Student: The target is a DUF2577 domain-containing protein from Bacillales.

Target sequence: MNIFRETLTANLEEIVKINSYNTTILNVGPADIFVNFDETATVESLLIPPNMGRTFNFSDRLIKNVHVISDKETLVQIDGMR

Starting minibinder: SLSKAEREDLAEEVAETIAEMLVEKGLAESGLAEDGKVIIAAAREHAEKLVGSSIRAMSPKQQDEFIRAVARNTVKELKRIRRANQ

Co-folded model of the target and the binder:
Amino acid sequence: MNIFRETLTANLEEIVKINSYNTTILNVGPADIFVNFDETATVESLLIPPNMGRTFNFSDRLIKNVHVISDKETLVQIDGMR
Amino acid sequence: SLSKAEREDLAEEVAETIAEMLVEKGLAESGLAEDGKVIIAAAREHAEKLVGSSIRAMSPKQQDEFIRAVARNTVKELKRIRRANQ
């Protein structure tokens, strides 16, 4: 299992390769993050507030990349299960 | 004209060069790397100097994607260098 654990740079989209049907995205904080899957992340994308994690399971679609952005520095952890 | 894969490779090479220049000039510290808008502007400026002819051959969409890739890769490289120096 590969884990991406980095502090995001404000206003710079990060693109994390997962190649998986399942991904867990944890926002350690302190800022909100916005996430998308194989598409650009914007402030209109799915919001994950600080101190929350979400697990995404795609039954019929392999996700190559998680896109993530924030307007401030924030620590995130992203993984993909095989 | 460069393929997508060739543009991605070029963005990595340019970013490595930019990161090295920033370290040499003592500009690698947190202020410059704290805001993606600042990093994207710096990436545009330096990439134009390094590979401007290649950039001018790209479409506007390709140019935007390329500059953003240079910026992402520059930050990645600066983080790598910082960790290596600890």

Tutor: All structures and outcomes here are a structural model's predictions, plausible but not verified by measurement.

Student: Before I order the binder with T17I, does that replacement hurt binding?

Tutor: No, it's predicted to be essentially neutral. Position 17 is in the binder's first helix, where neither threonine nor isoleucine keeps contact with the target. The starting design stays.

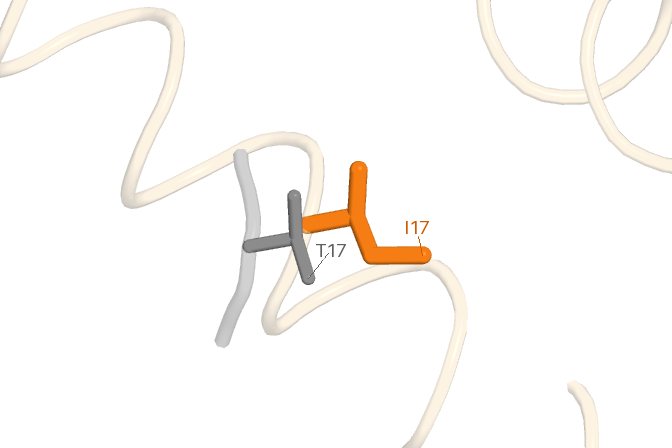
T17I, with the old side chain gray and the new one orange; target residues, blue when shown, are too distant to appear. Each close-up shows one of several predicted models, with close polar atoms joined by dashes; the text goes by what most predictions agree on, which may be fewer bonds.

Student: Does the A33S variant hold onto the target as well as before?

Tutor: Yes, and the prediction is even better. Alanine in the binder's second helix grazes target T9, while serine has no lasting contact. Binder R72 now rests against target E14, so the benefit may be indirect. This becomes the best design so far.

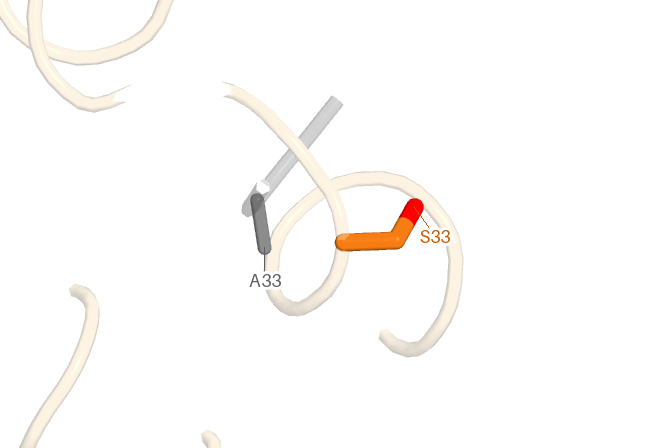
A33S, with no target residue near enough to draw.

Student: Would one expect the variant with R68V and R72Y to bind less well?

Tutor: Yes, much weaker binding is predicted. In the binder's fourth helix, R68 brushes target L12 and R72 lies against target E14 and I15. The variant cannot be placed reliably. Losing a positive charge beside that glutamate may matter, but the replacements aren't separated.

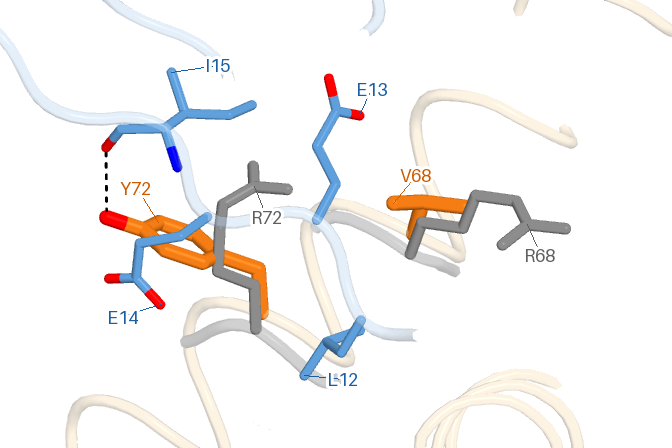
R68V and R72Y beside target L12, E13, E14 and I15.

Student: Could A71S with R72F weaken the interaction?

Tutor: Yes, it likely weakens it greatly, and no dependable binding arrangement emerges. Binder A71, also in the fourth helix, lightly touches target L12. Serine adds polarity beside that leucine, while phenylalanine puts a rigid, uncharged ring where arginine meets target E14. Either could be responsible.

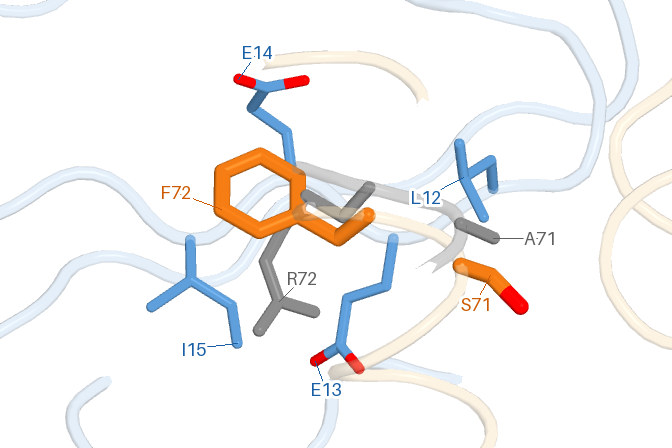
A71S and R72F beside target L12, E13, E14 and I15.

Student: Quick check on E34F with V75T: gain, loss, or wash?

Tutor: A large predicted loss. In a binder loop, E34 grazes target T9, and phenylalanine only skims T9, A10 and E73. In the fourth helix, threonine keeps V75's contact with target L12 and adds T9.

Binder S33 and K79 gain hydrogen bonds to target E73 and T9 respectively, but binder R72 trades target E14 for L12, and binder R83 loses its salt bridge to target E6. Those losses may outweigh the gains.

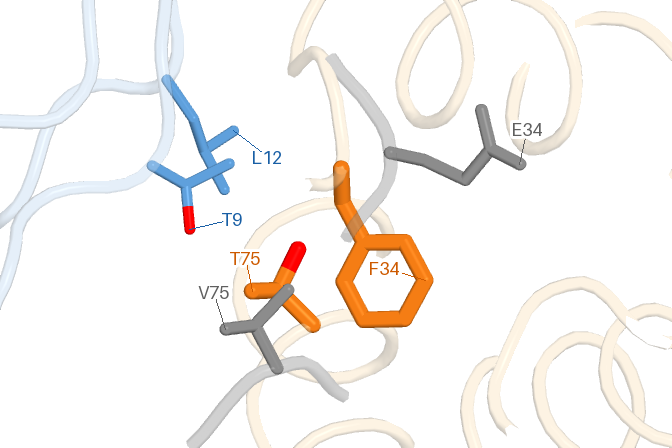
E34F and V75T with target T9 and L12.

Student: Before V75W goes on the order sheet, does it hurt binding?

Tutor: Yes, predicted binding suffers badly. Tryptophan keeps valine's contact with target L12 and both presses against and hydrogen-bonds to target T9. Binder K76 also gains a salt bridge to target E14.

However, binder R72 leaves that glutamate, binder K79 loses its hydrogen bond to the target's T7 backbone, and binder E34 approaches the like-charged target E73. The bulky ring seems to shift the whole fit.

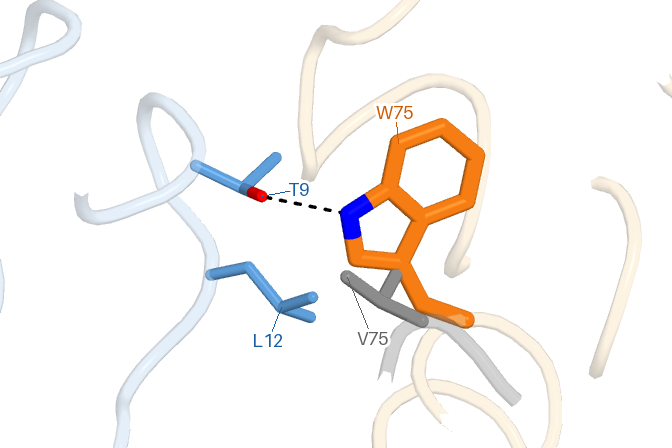
V75W with target T9 and L12.

Student: Does the variant with A71E and V75A hold on as well as the best design so far?

Tutor: No, it's expected to hold on far less well, and its placement is uncertain. Binder A71 and V75 both lie by target L12. Adding a charge and shrinking the valine could each spoil that leucine's nonpolar surroundings.

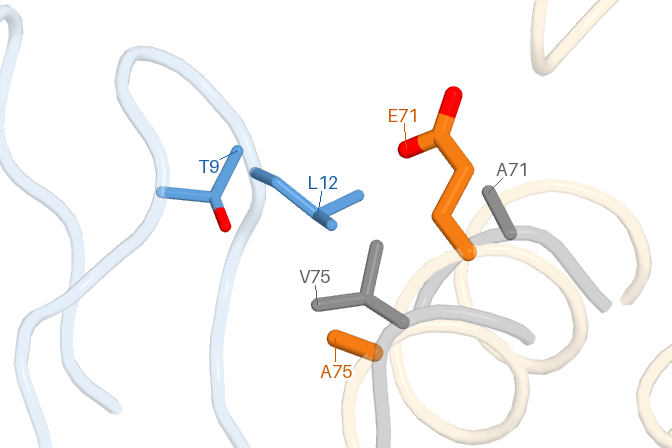
A71E and V75A laid onto the earlier design's pose, with target T9 and L12.

Student: Would one expect L32H with A71M to bind less well?

Tutor: Yes, far weaker binding is expected, with no convincing complex. L32, in the binder's second helix, has no stable target contact, and A71 just reaches target L12. Methionine may crowd that spot, though this pair alone can't assign blame.

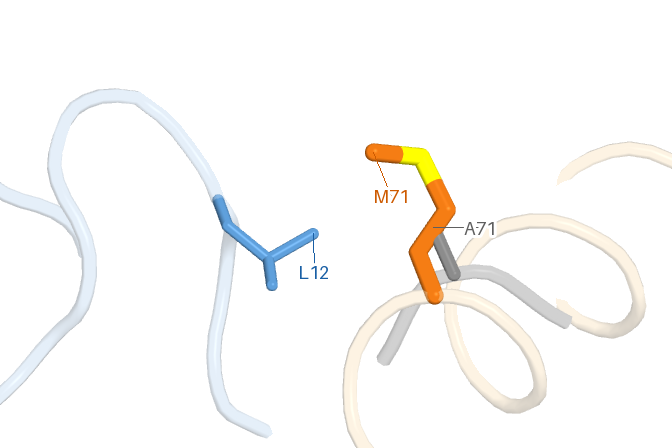
A71M beside target L12.

Student: Could A57G weaken the interaction?

Tutor: Yes, it likely does. Neither residue at this position in the binder's third helix engages the target, and binder R72 even gains contact with target L12, so the contacts don't explain it. Glycine's flexibility might destabilize the helix.

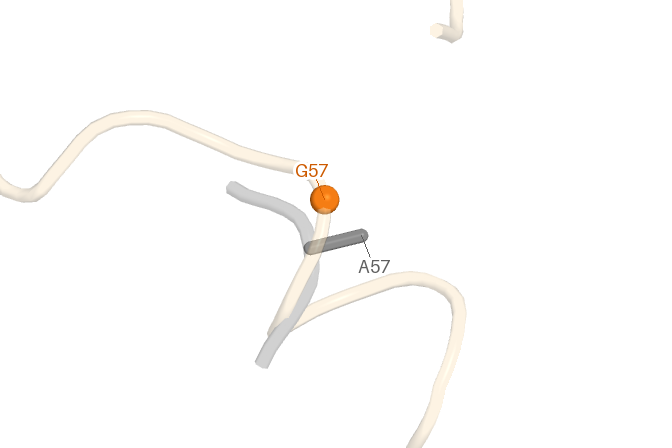
A57G, with no target residue close enough to show.

Student: And G36S: gain, loss, or wash?

Tutor: A large loss in the prediction. G36, in the binder's third helix, makes a backbone-to-backbone hydrogen bond with target A10. With serine, the binder finds no reliable position. Such a close backbone approach probably leaves little room for a side chain.

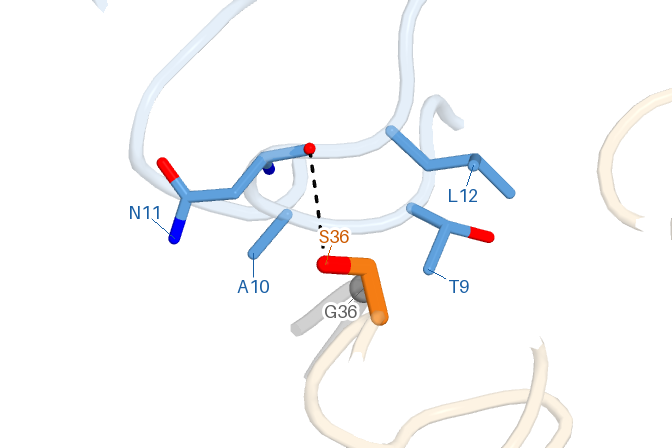
G36S with target T9, A10, N11 and L12.

Student: Before I order A71M alone, does it hurt binding?

Tutor: Yes, modelled binding suffers severely. Alanine's light touch on target L12 gives way to an uncertain complex, so methionine is enough to do the damage without L32H. The position appears to need something small.

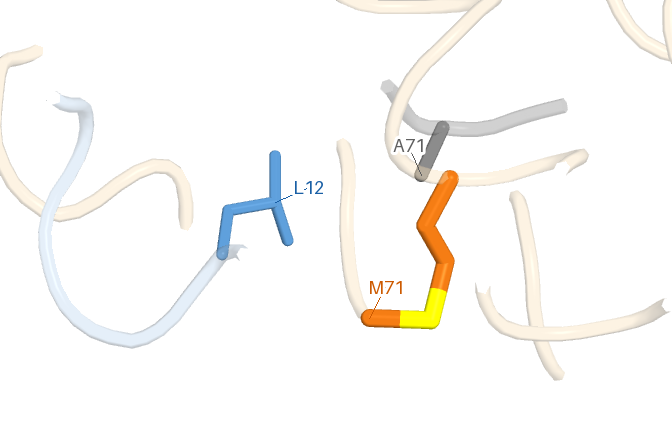
A71M alone, next to target L12.

Student: Does the variant with G36L and K79R hold on as well?

Tutor: No, its predicted hold is far weaker, with no trustworthy placement. Binder G36 and fourth-helix K79 normally hydrogen-bond to the target backbone at A10 and T7 respectively. Given G36S, leucine is the likelier culprit, but arginine's own effect isn't isolated.

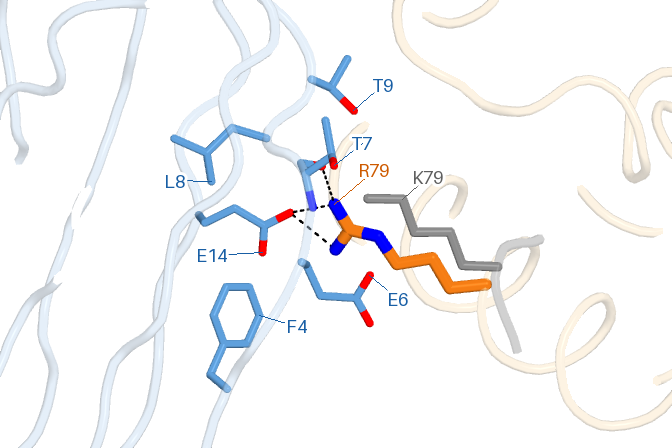
K79R with target F4, E6, T7, L8, T9 and E14.

Student: Would one expect the D35T variant to bind less well?

Tutor: Yes, much weaker binding is predicted. D35, in the binder loop just before G36, hydrogen-bonds to target N11. The threonine variant has no clear docking position, perhaps because a branched, neutral side chain can't stand in for the carboxylate.

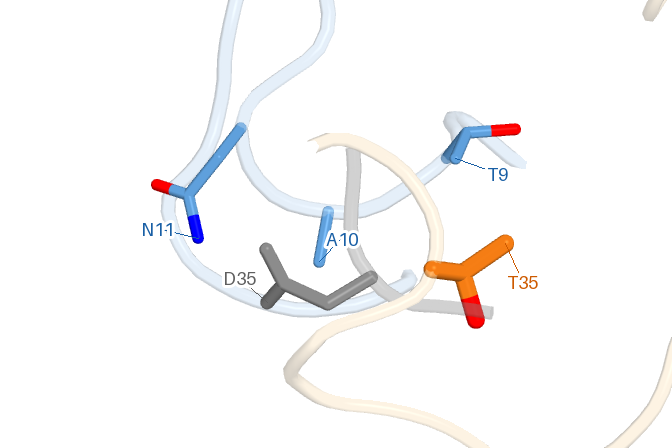
D35T with target T9, A10 and N11.

Student: Could R72Q with R83L weaken the interaction?

Tutor: Yes, it likely weakens it a great deal. Glutamine only brushes target L12 and E13, where arginine lies against E14 and I15. Leucine, further along the fourth helix, gives up the salt bridge to target E6. Both remove positive charge facing an acidic surface, so both may contribute.

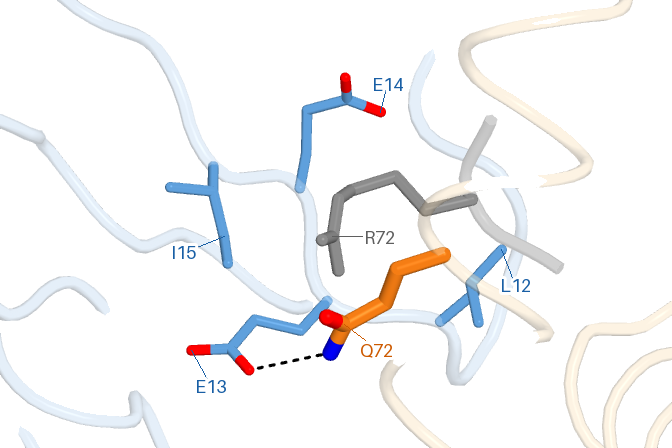
R72Q with target L12, E13, E14 and I15.

Student: Quick check on D35K with R72P: gain, loss, or wash?

Tutor: A heavy predicted loss, with no credible bound arrangement. Lysine reverses the charge that partners target N11. Proline removes the side chain meeting target E14 and I15, and may kink the helix. Either could suffice.

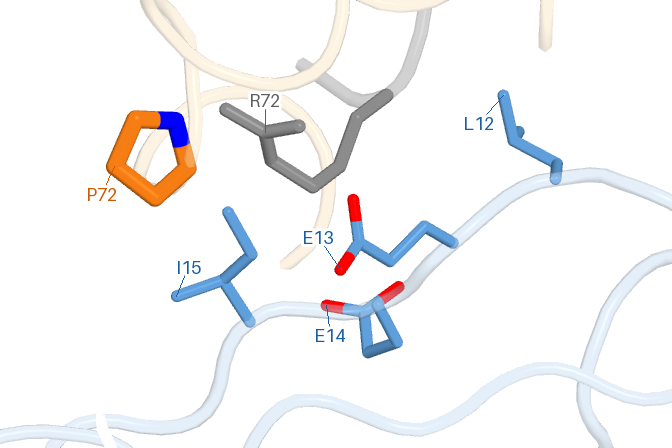
R72P laid onto the earlier design's pose, with target L12, E13, E14 and I15.

Student: Before I order V14T with Q62E, do they hurt binding?

Tutor: No, they're predicted to help. They sit in the binder's first and fourth helices respectively, without steady target contact before or after, so the contacts offer no explanation. Both join A33S in the best design so far.

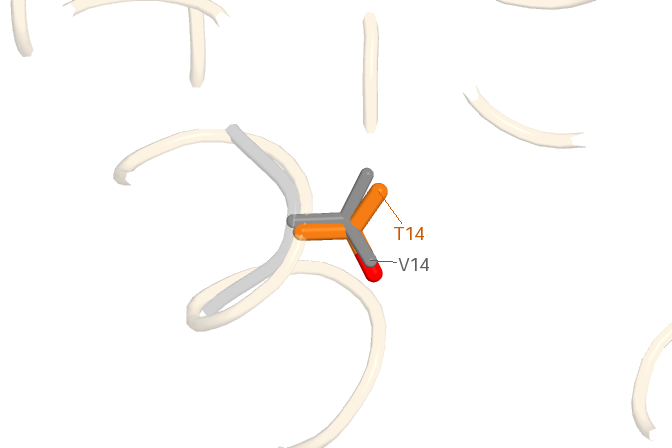
V14T, with no target residue within drawing distance.

Student: Does the variant with K76R and K79R still hold on as well?

Tutor: Yes, and it's predicted to hold even better. In the binder's fourth helix, K76 has no lasting target contact, whereas R76 forms a salt bridge with target E14 and a hydrogen bond to the I15 backbone. Binder R79 keeps lysine's bond to the target's T7 backbone, rests against E6, and forms salt bridges with E6 and E14.

Arginine's reach and broad charged tip plausibly let it serve several partners. Both replacements are kept and share the credit, which also points to G36L as the earlier problem.

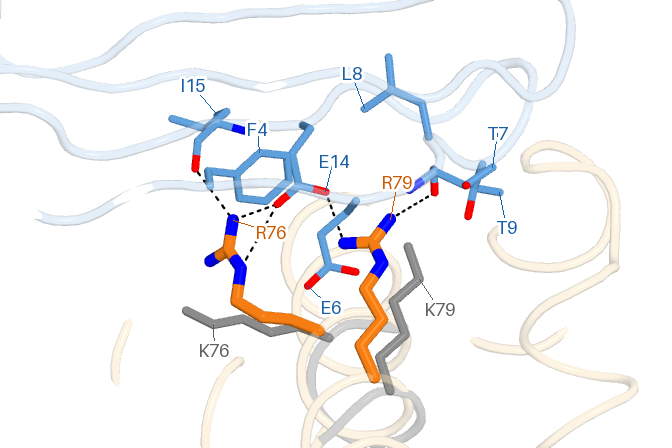
K76R and K79R with target residues including E6, T7, E14 and I15.

Student: Which design is best overall?

Tutor: The one carrying V14T, A33S, Q62E, K76R and K79R. It's predicted to bind far better than the start, with a confidently modelled interface.

Final sequence: SLSKAEREDLAEETAETIAEMLVEKGLAESGLSEDGKVIIAAAREHAEKLVGSSIRAMSPKEQDEFIRAVARNTVRELRRIRRANQ

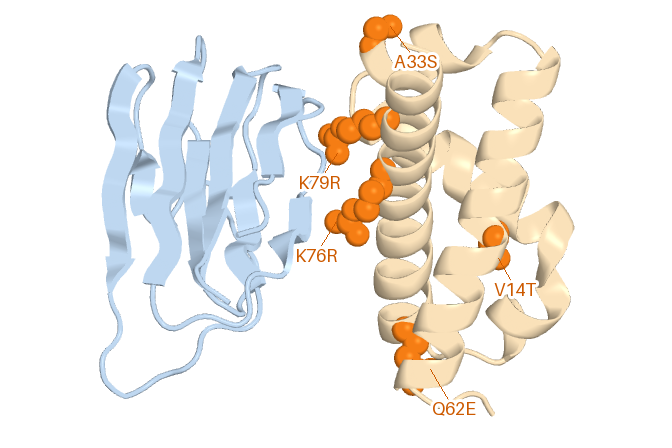
The final complex, with the target pale blue, the binder pale orange and side chains that differ from the start as orange spheres.

Student: What does this target want from a binder?

Tutor: The predictions favor arginines along the binder's fourth helix, at 72, 76, 79 and 83, facing target E6 and E14 and nearby backbone. At the target's loop, they favor binder D35 bonding to target N11 and binder G36 approaching target A10. Binder K37 and I40 rest on target N11 and L12 respectively, though no variant probes them. Beside that leucine, the predictions also favor compact nonpolar binder residues: alanine at 71 and valine at 75.

They argue against a side chain at binder position 36, threonine at 35, bulk at 71 or 75, and glycine at 57. Removing binder R72 or R83, or adding polarity beside target L12, also looks unfavorable, though that evidence comes only from paired replacements.